Mutational analysis of a nanobody designed against the molybdopterin converting factor small subunit

The target was the small subunit of molybdopterin converting factor from Bacillota.

Target sequence: MIEVRLFATFREGREKVQFLDPKTYKNAYEVLDYLQIPYEDVAIYLINGRHAKLDDYIKEGDILAIFPPVGGG

Starting nanobody, numbered sequentially along the chain: EVQLVESGGGLVQPGGSLRLSCAASGFTSRPILTAWYRQAPGKGRELVAGITYDGEIIYADSVKGRFTISRDNAKNTLYLQMNSLRPEDTAVYYCAAFANNPRRRTSYIPYWGQGTLVTVSS

Predicted starting complex, target first:
């Protein structure tokens, strides 16, 4: 399983932490599709605390952190 | 201009404690994430602890329960209290802030301090 940690407005209507099967979701695009989060709403994306690209492969045990821009001003 | 200035690094024995400080200046808005990263020799920089703009706190699993991040908004200073230090905590610790990119909402502007070395050794 991978752990997906959502922050700020991404938590609205969603669990703060999601557990997903990396055999089903190979990169962040597929995770975001599942969560119905537009790709353009992601400002910071980390895999295991390291900055990553949305098309980087995800593997078993990875921890993803996904942050929107500071907005809603 | 934005500046991040770290202090508090040093040599400490296993089981010891250190407190890192990061003085921030020049920001015009609250960053998306303000954080401590570390880089051990031969490895990439990794998040150790962070605070989001709305106050959520994040820890790497390897430091959870041993490290405490805090922020003094009046002084624009980010702190990392490191307890129960282990040799594997040896790294250069960086203060970082990630601001909105006003030209592209799908990106950020990174700001990094100079780094402060923490060595945990007998």

All structures and effects on binding came from computed models of the complex, and none was measured.

Trial 1. The mutation T106G removed a CDR3 threonine side chain that rested against target E40. It was predicted to be helpful, and the variant became the current lead. G106 formed a backbone-to-backbone hydrogen bond with target E40, while binder R105 shifted its packing from target P69 to E40. Glycine probably let the loop approach closely enough for the main chains to pair.

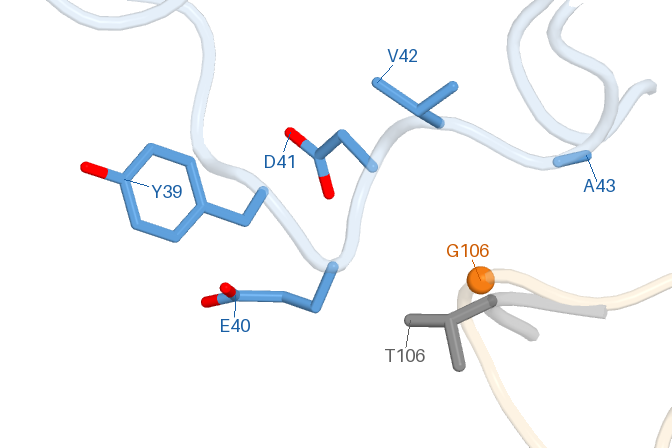
T106G beside target Y39 to A43, with the old side chain in gray, the new residue in orange and target residues in blue. Here and below, any dashes link polar atoms that lie close in one sampled model; the description keeps to bonds found in a majority of the models.

Trial 2. In CDR2, E56G replaced a glutamate that lay against target F7 and formed a salt bridge with target R11. The change was predicted to weaken binding greatly. No reliable complex was obtained, but glycine could supply neither the charge nor the packing, and it may also have loosened the loop.

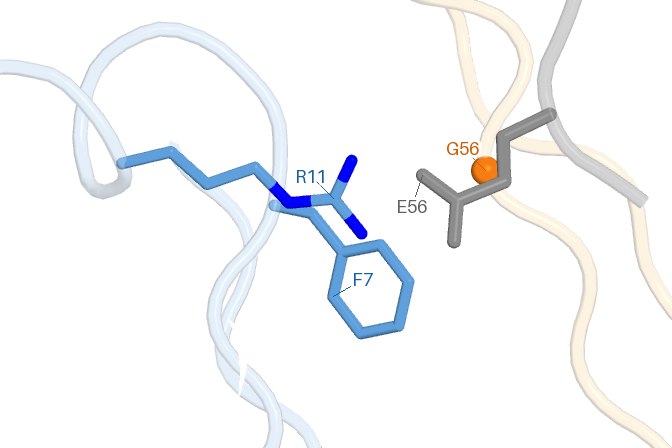
E56G shown with target F7 and R11.

Trial 3. S107F put an aromatic ring in place of a CDR3 serine that only grazed target V42 and A43. This was computed to be highly unfavorable, and the nanobody could not be placed with confidence. The serine's light contact need not have meant spare room: phenylalanine may have crowded the target or its own loop.

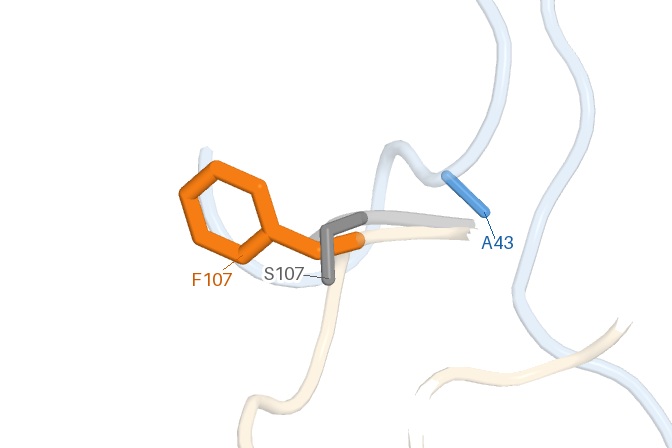
S107F next to target A43.

Trial 4. D54 of CDR2, in marginal contact with target A8, was mutated to glycine. D54G was predicted to be severely damaging and left the binding mode uncertain. So faint a contact hardly explained the loss; a side chain here may instead help to hold CDR2 in shape.

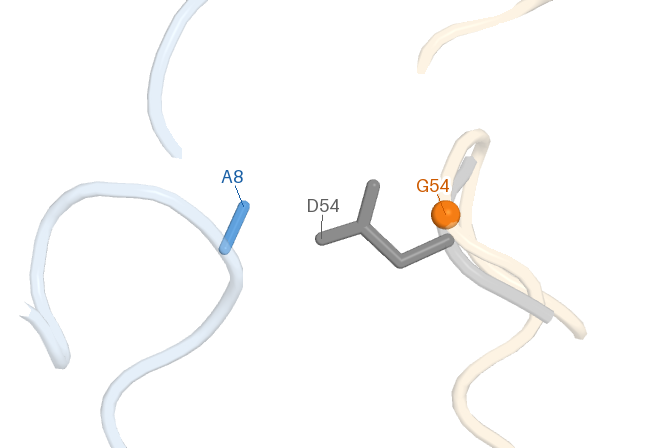
D54G next to target A8.

Trial 5. I32L exchanged one hydrophobic isomer for another in CDR1, where isoleucine sat against target I44, F67 and V70. Binding was predicted to weaken sharply, and no dependable arrangement of the two chains emerged. Since size and hydrophobicity were conserved, this patch probably depended on the β-branched shape of isoleucine.

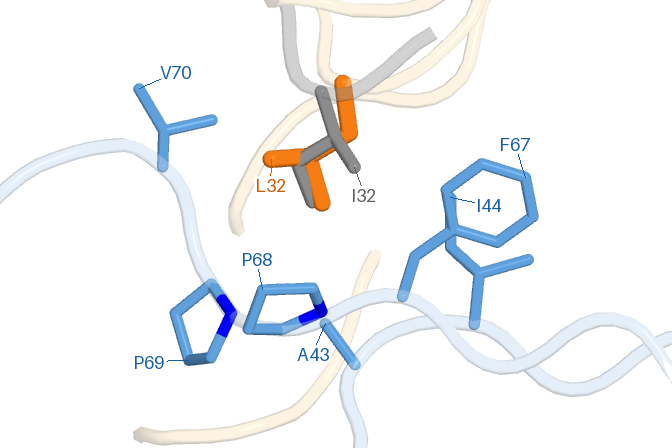
I32L among target A43, I44 and F67 to V70.

Trial 6. R30I replaced a CDR1 arginine that just brushed target V70. The mutation was predicted to be highly advantageous and joined T106G in the current lead. I30 packed against V70, and binder I32, L33 and L47 gained contacts with target P69, I44 and L46, respectively, although binder E56 lost its contact with target F7. A compact nonpolar side chain probably suited the valine better than a long charged one, and may have helped the surrounding surfaces settle together.

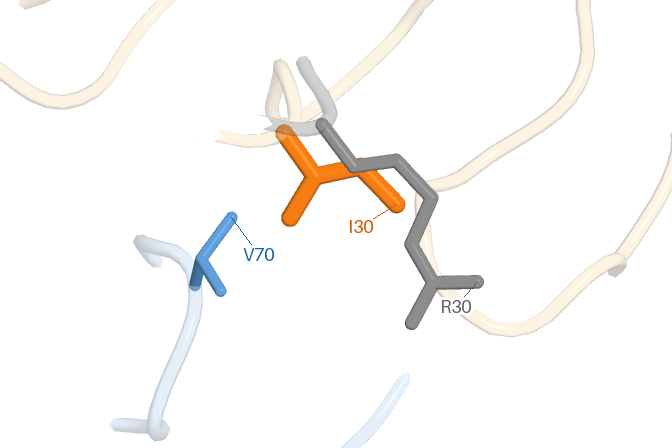
R30I next to target V70.

Trial 7. T52F enlarged a CDR2 threonine that contacted target F7 and F67, both on strands. The result was computed to be very unfavorable, with no trustworthy model of the complex. Although aromatic rings often pack well together, the space beside these two probably accommodated only a small residue.

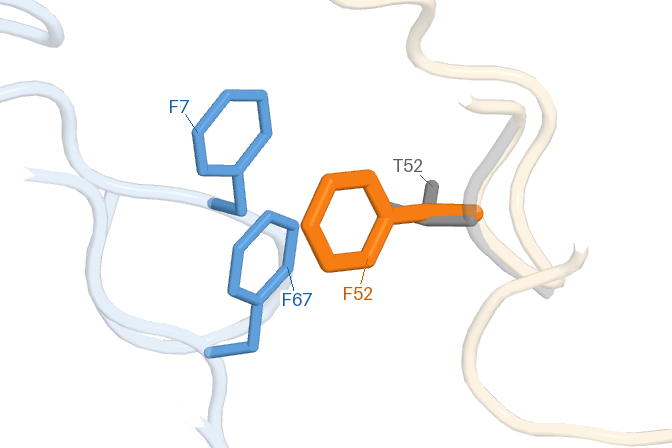
T52F overlaid on the earlier design's pose, with target F7 and F67.

Trial 8. I32L was tested again, now in the presence of I30, with binder I32 touching target I44, P69 and V70. Once more it was predicted to be severely damaging, and the binding mode was unresolved. The same result in two backgrounds supported the inference that side-chain shape mattered here beyond hydrophobicity alone.

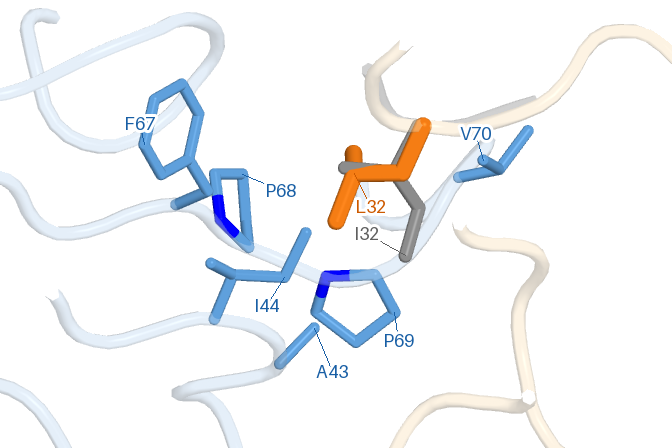
I32L in the I30 background, with target A43, I44 and F67 to V70.

Trial 9. Y53L substituted an aliphatic side chain for the CDR2 tyrosine lying against target A8 and V70. It was predicted to weaken binding substantially, and its contacts could not be assigned reliably. The broad ring had reached two separate target loops, a span that leucine may have been unable to cover.

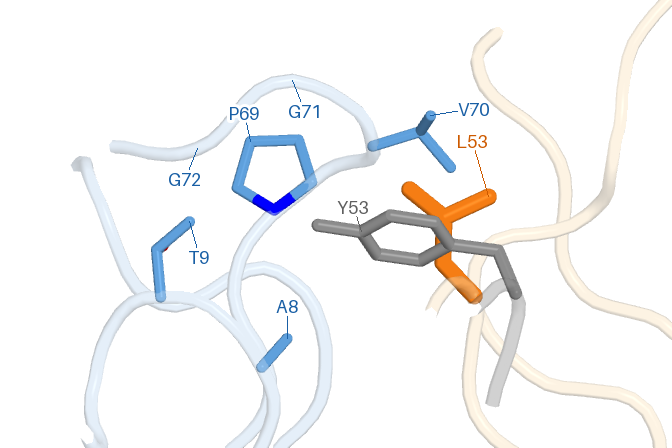
Y53L overlaid on the earlier design's pose, with target A8, T9 and P69 to G72.

Trial 10. Y59F removed the hydroxyl from a CDR2 residue whose backbone formed a hydrogen bond with target R5. The mutation was predicted to be harmless but offered no gain, so the current lead kept Y59. The hydrogen bond persisted, as expected of an interaction made through the main chain, and the hydroxyl appeared dispensable.

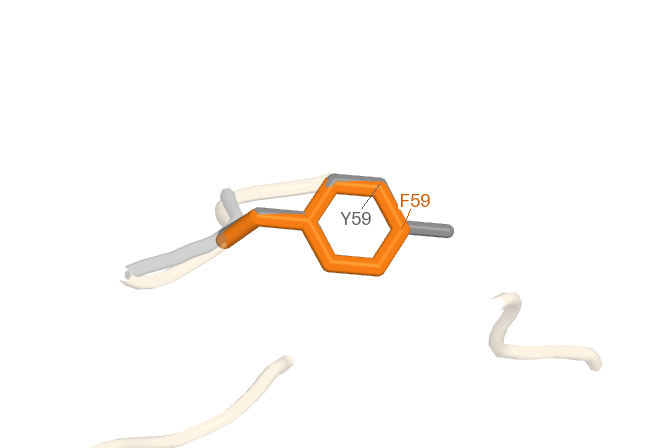
Y59F, with no target residue near enough to be drawn.

Trial 11. Y108F made the same chemical change in CDR3, where tyrosine packed against target I44 and H51 and formed a hydrogen bond with the histidine. This was computed to be unfavorable. F108 retained both packing contacts but lost the hydrogen bond, which suggested that this hydroxyl made a contribution of its own.

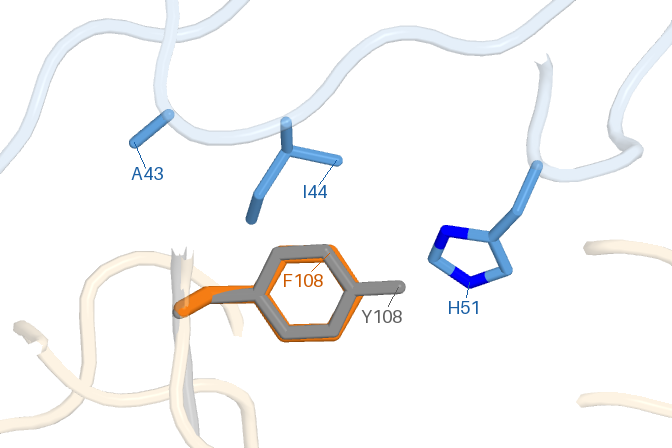
Y108F shown with target A43, I44 and H51.

Trial 12. F98Y added a hydroxyl to another CDR3 ring in contact with target I44 and H51. The addition was predicted to be very damaging and gave no credible complex. The ring may have occupied a snug site with neither room nor a hydrogen-bonding partner for an extra polar group.

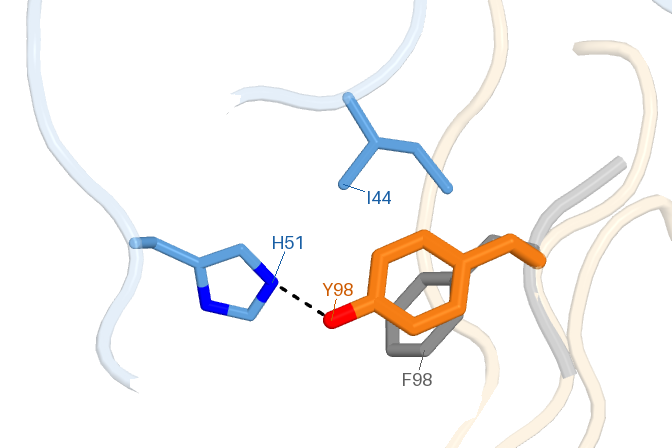
F98Y shown with target I44 and H51.

Trial 13. D54N converted the CDR2 aspartate, by now packed against target A8, into its neutral amide. Predicted to strengthen binding, it was carried forward with R30I and T106G in the current lead. N54 kept the A8 contact, and binder R105 gained one with target G73. These small changes did not fully explain the gain. Together with D54G, the result suggested that the site benefited from a side chain of this size, preferably uncharged.

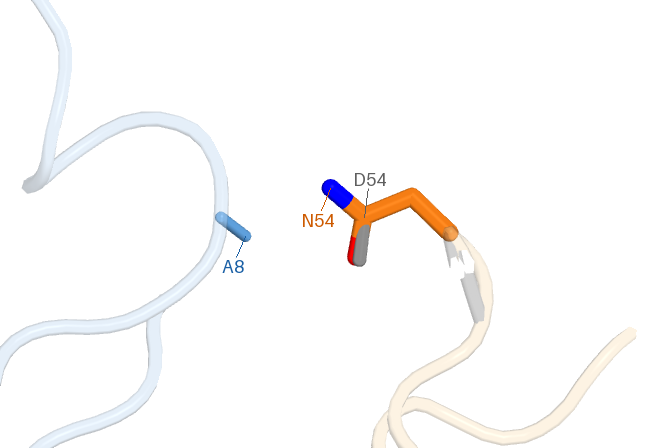
D54N next to target A8.

Trial 14. P31V altered a CDR1 proline that made only glancing contact with target V70. It was computed to be strongly unfavorable, and the nanobody's placement became uncertain. Direct contacts offered little explanation, but the rigid proline may have oriented its neighbors, I30 and I32, toward the target.

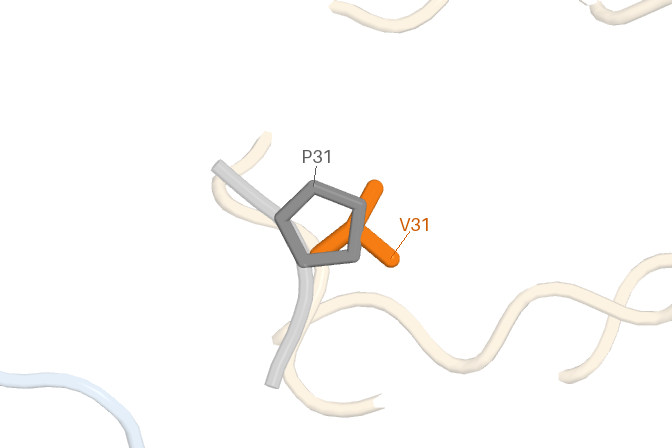
P31V, with no target residue within drawing range.

Trial 15. N100 of CDR3 lay against target P69 and V70 and formed a hydrogen bond with the V70 backbone. Its mutation to tryptophan, N100W, was predicted to weaken binding markedly. No well-defined complex resulted. The indole was probably too bulky to fit against this loop while reproducing the short amide's hydrogen bond.

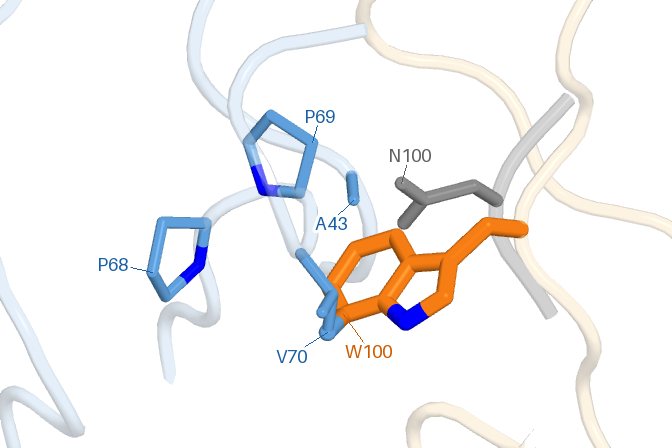
N100W shown with target A43 and P68 to V70.

Trial 16. G106T restored the original CDR3 threonine where glycine had paired with the backbone of target E40. The reversion was predicted to be harmful, and G106 was retained. Packing against E40 replaced the hydrogen bond, binder R105 lost its E40 contact, and framework D61 came close to the like-charged target E3. This largely mirrored the first trial and supported the idea that glycine permitted a closer backbone approach.

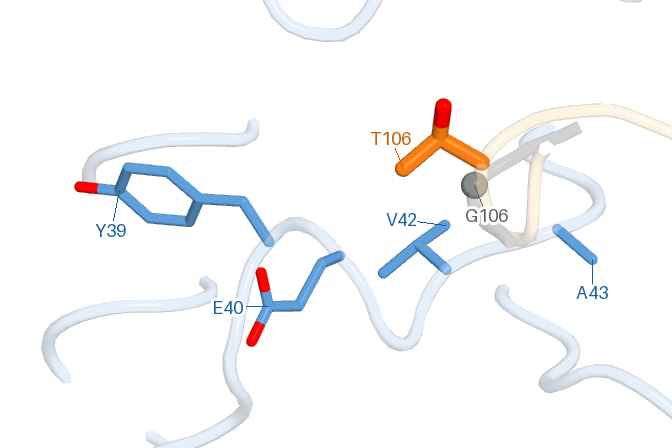
G106T beside target Y39, E40, V42 and A43.

Trial 17. N100Y placed a different aromatic residue at the CDR3 position that touched target P69 and V70 and bonded to the V70 backbone. It too was computed to be highly unfavorable, leaving the interface undefined. Tyrosine and tryptophan can both donate hydrogen bonds, so the preference for asparagine probably reflected its size and geometry.

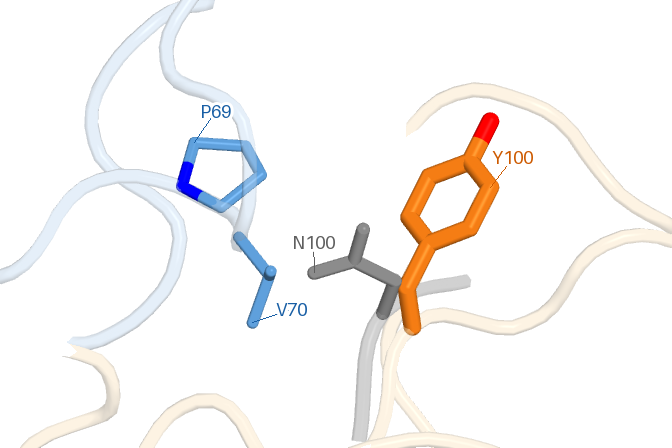
N100Y overlaid on the earlier design's pose, with target P69 and V70.

Trial 18. Y108R introduced a flexible, charged side chain in place of the CDR3 tyrosine that contacted target I44 and hydrogen-bonded to H51. The substitution was predicted to be severely harmful and yielded no reliable binding mode. Its greater cost relative to Y108F suggested that the ring mattered in addition to the hydroxyl, and that a charge was ill suited to the nonpolar I44.

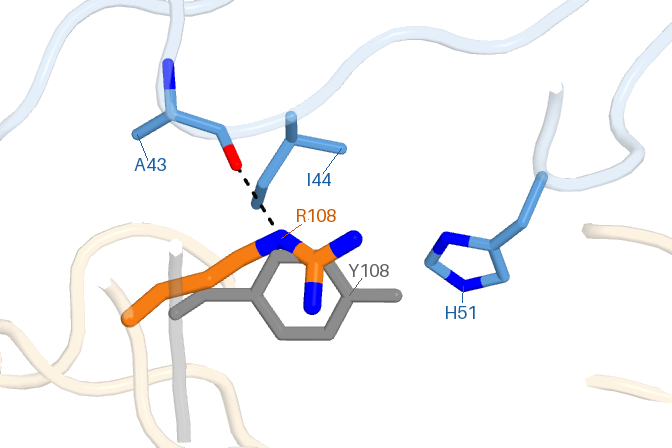
Y108R shown with target A43, I44 and H51.

Trial 19. R105L replaced a CDR3 arginine that packed against target E40 and G73, formed a salt bridge with D41 and hydrogen-bonded to the G72 backbone. It was predicted to be tolerated, with essentially no change, and the current lead kept R105. L105 retained only the packing against E40. The arginine's polar interactions may have added little because they competed with water and partly involved the target's presumably flexible tail.

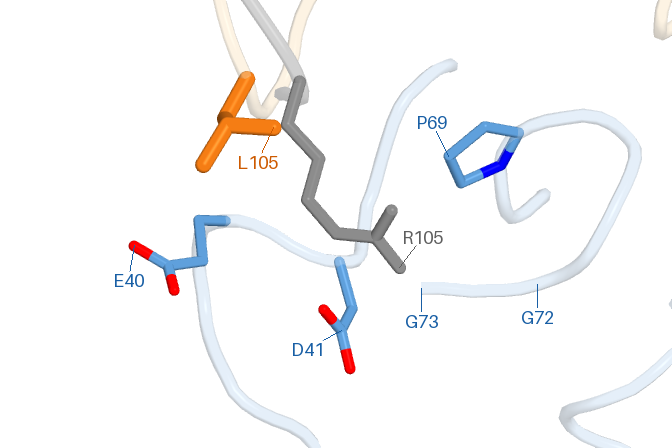
R105L among target E40, D41, P69, G72 and G73.

The best design overall was the lead established in trial 13, carrying R30I, D54N and T106G. It was computed to be far more favorable than the starting nanobody, and its interface was modelled with confidence.

Final sequence: EVQLVESGGGLVQPGGSLRLSCAASGFTSIPILTAWYRQAPGKGRELVAGITYNGEIIYADSVKGRFTISRDNAKNTLYLQMNSLRPEDTAVYYCAAFANNPRRRGSYIPYWGQGTLVTVSS

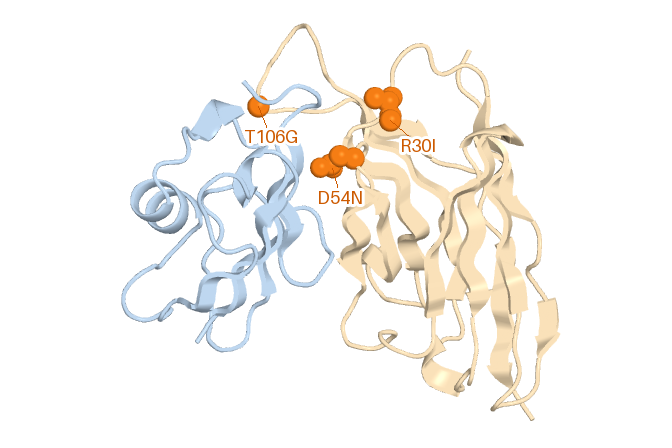
The final complex, with the target in pale blue, the nanobody in pale orange and the side chains that differ from the start as orange spheres.

Taken together, the predictions favored a binder that closely fitted the nonpolar surface formed by target F7, I44, F67, P69 and V70. In CDR1 this meant isoleucines at positions 30 and 32 with proline between them. In CDR2 it meant a small residue such as threonine at 52, an aromatic ring at 53 and a neutral amide at 54. In CDR3, an unsubstituted phenyl ring at 98 and a tyrosine at 108 were preferred against target I44 and H51. Binder L33, Y37, L47, I58 and D61 also contacted the target, but were never varied.

Around this core, the favored polar features were an acidic residue at binder position 56 facing target R11, the N100 amide at the target V70 backbone, the Y108 hydroxyl at target H51, and a glycine at 106 pairing with the target E40 backbone. The Y59 hydroxyl and the R105 charge of the binder appeared optional. The predictions argued against bulky rings at 52, 100 and 107, glycine at 54 or 56, and arginine at 30 or 108. Even conservative mutations such as I32L and F98Y were strongly disfavored, suggesting that this surface called for the exact shape of a side chain as much as for its hydrophobicity.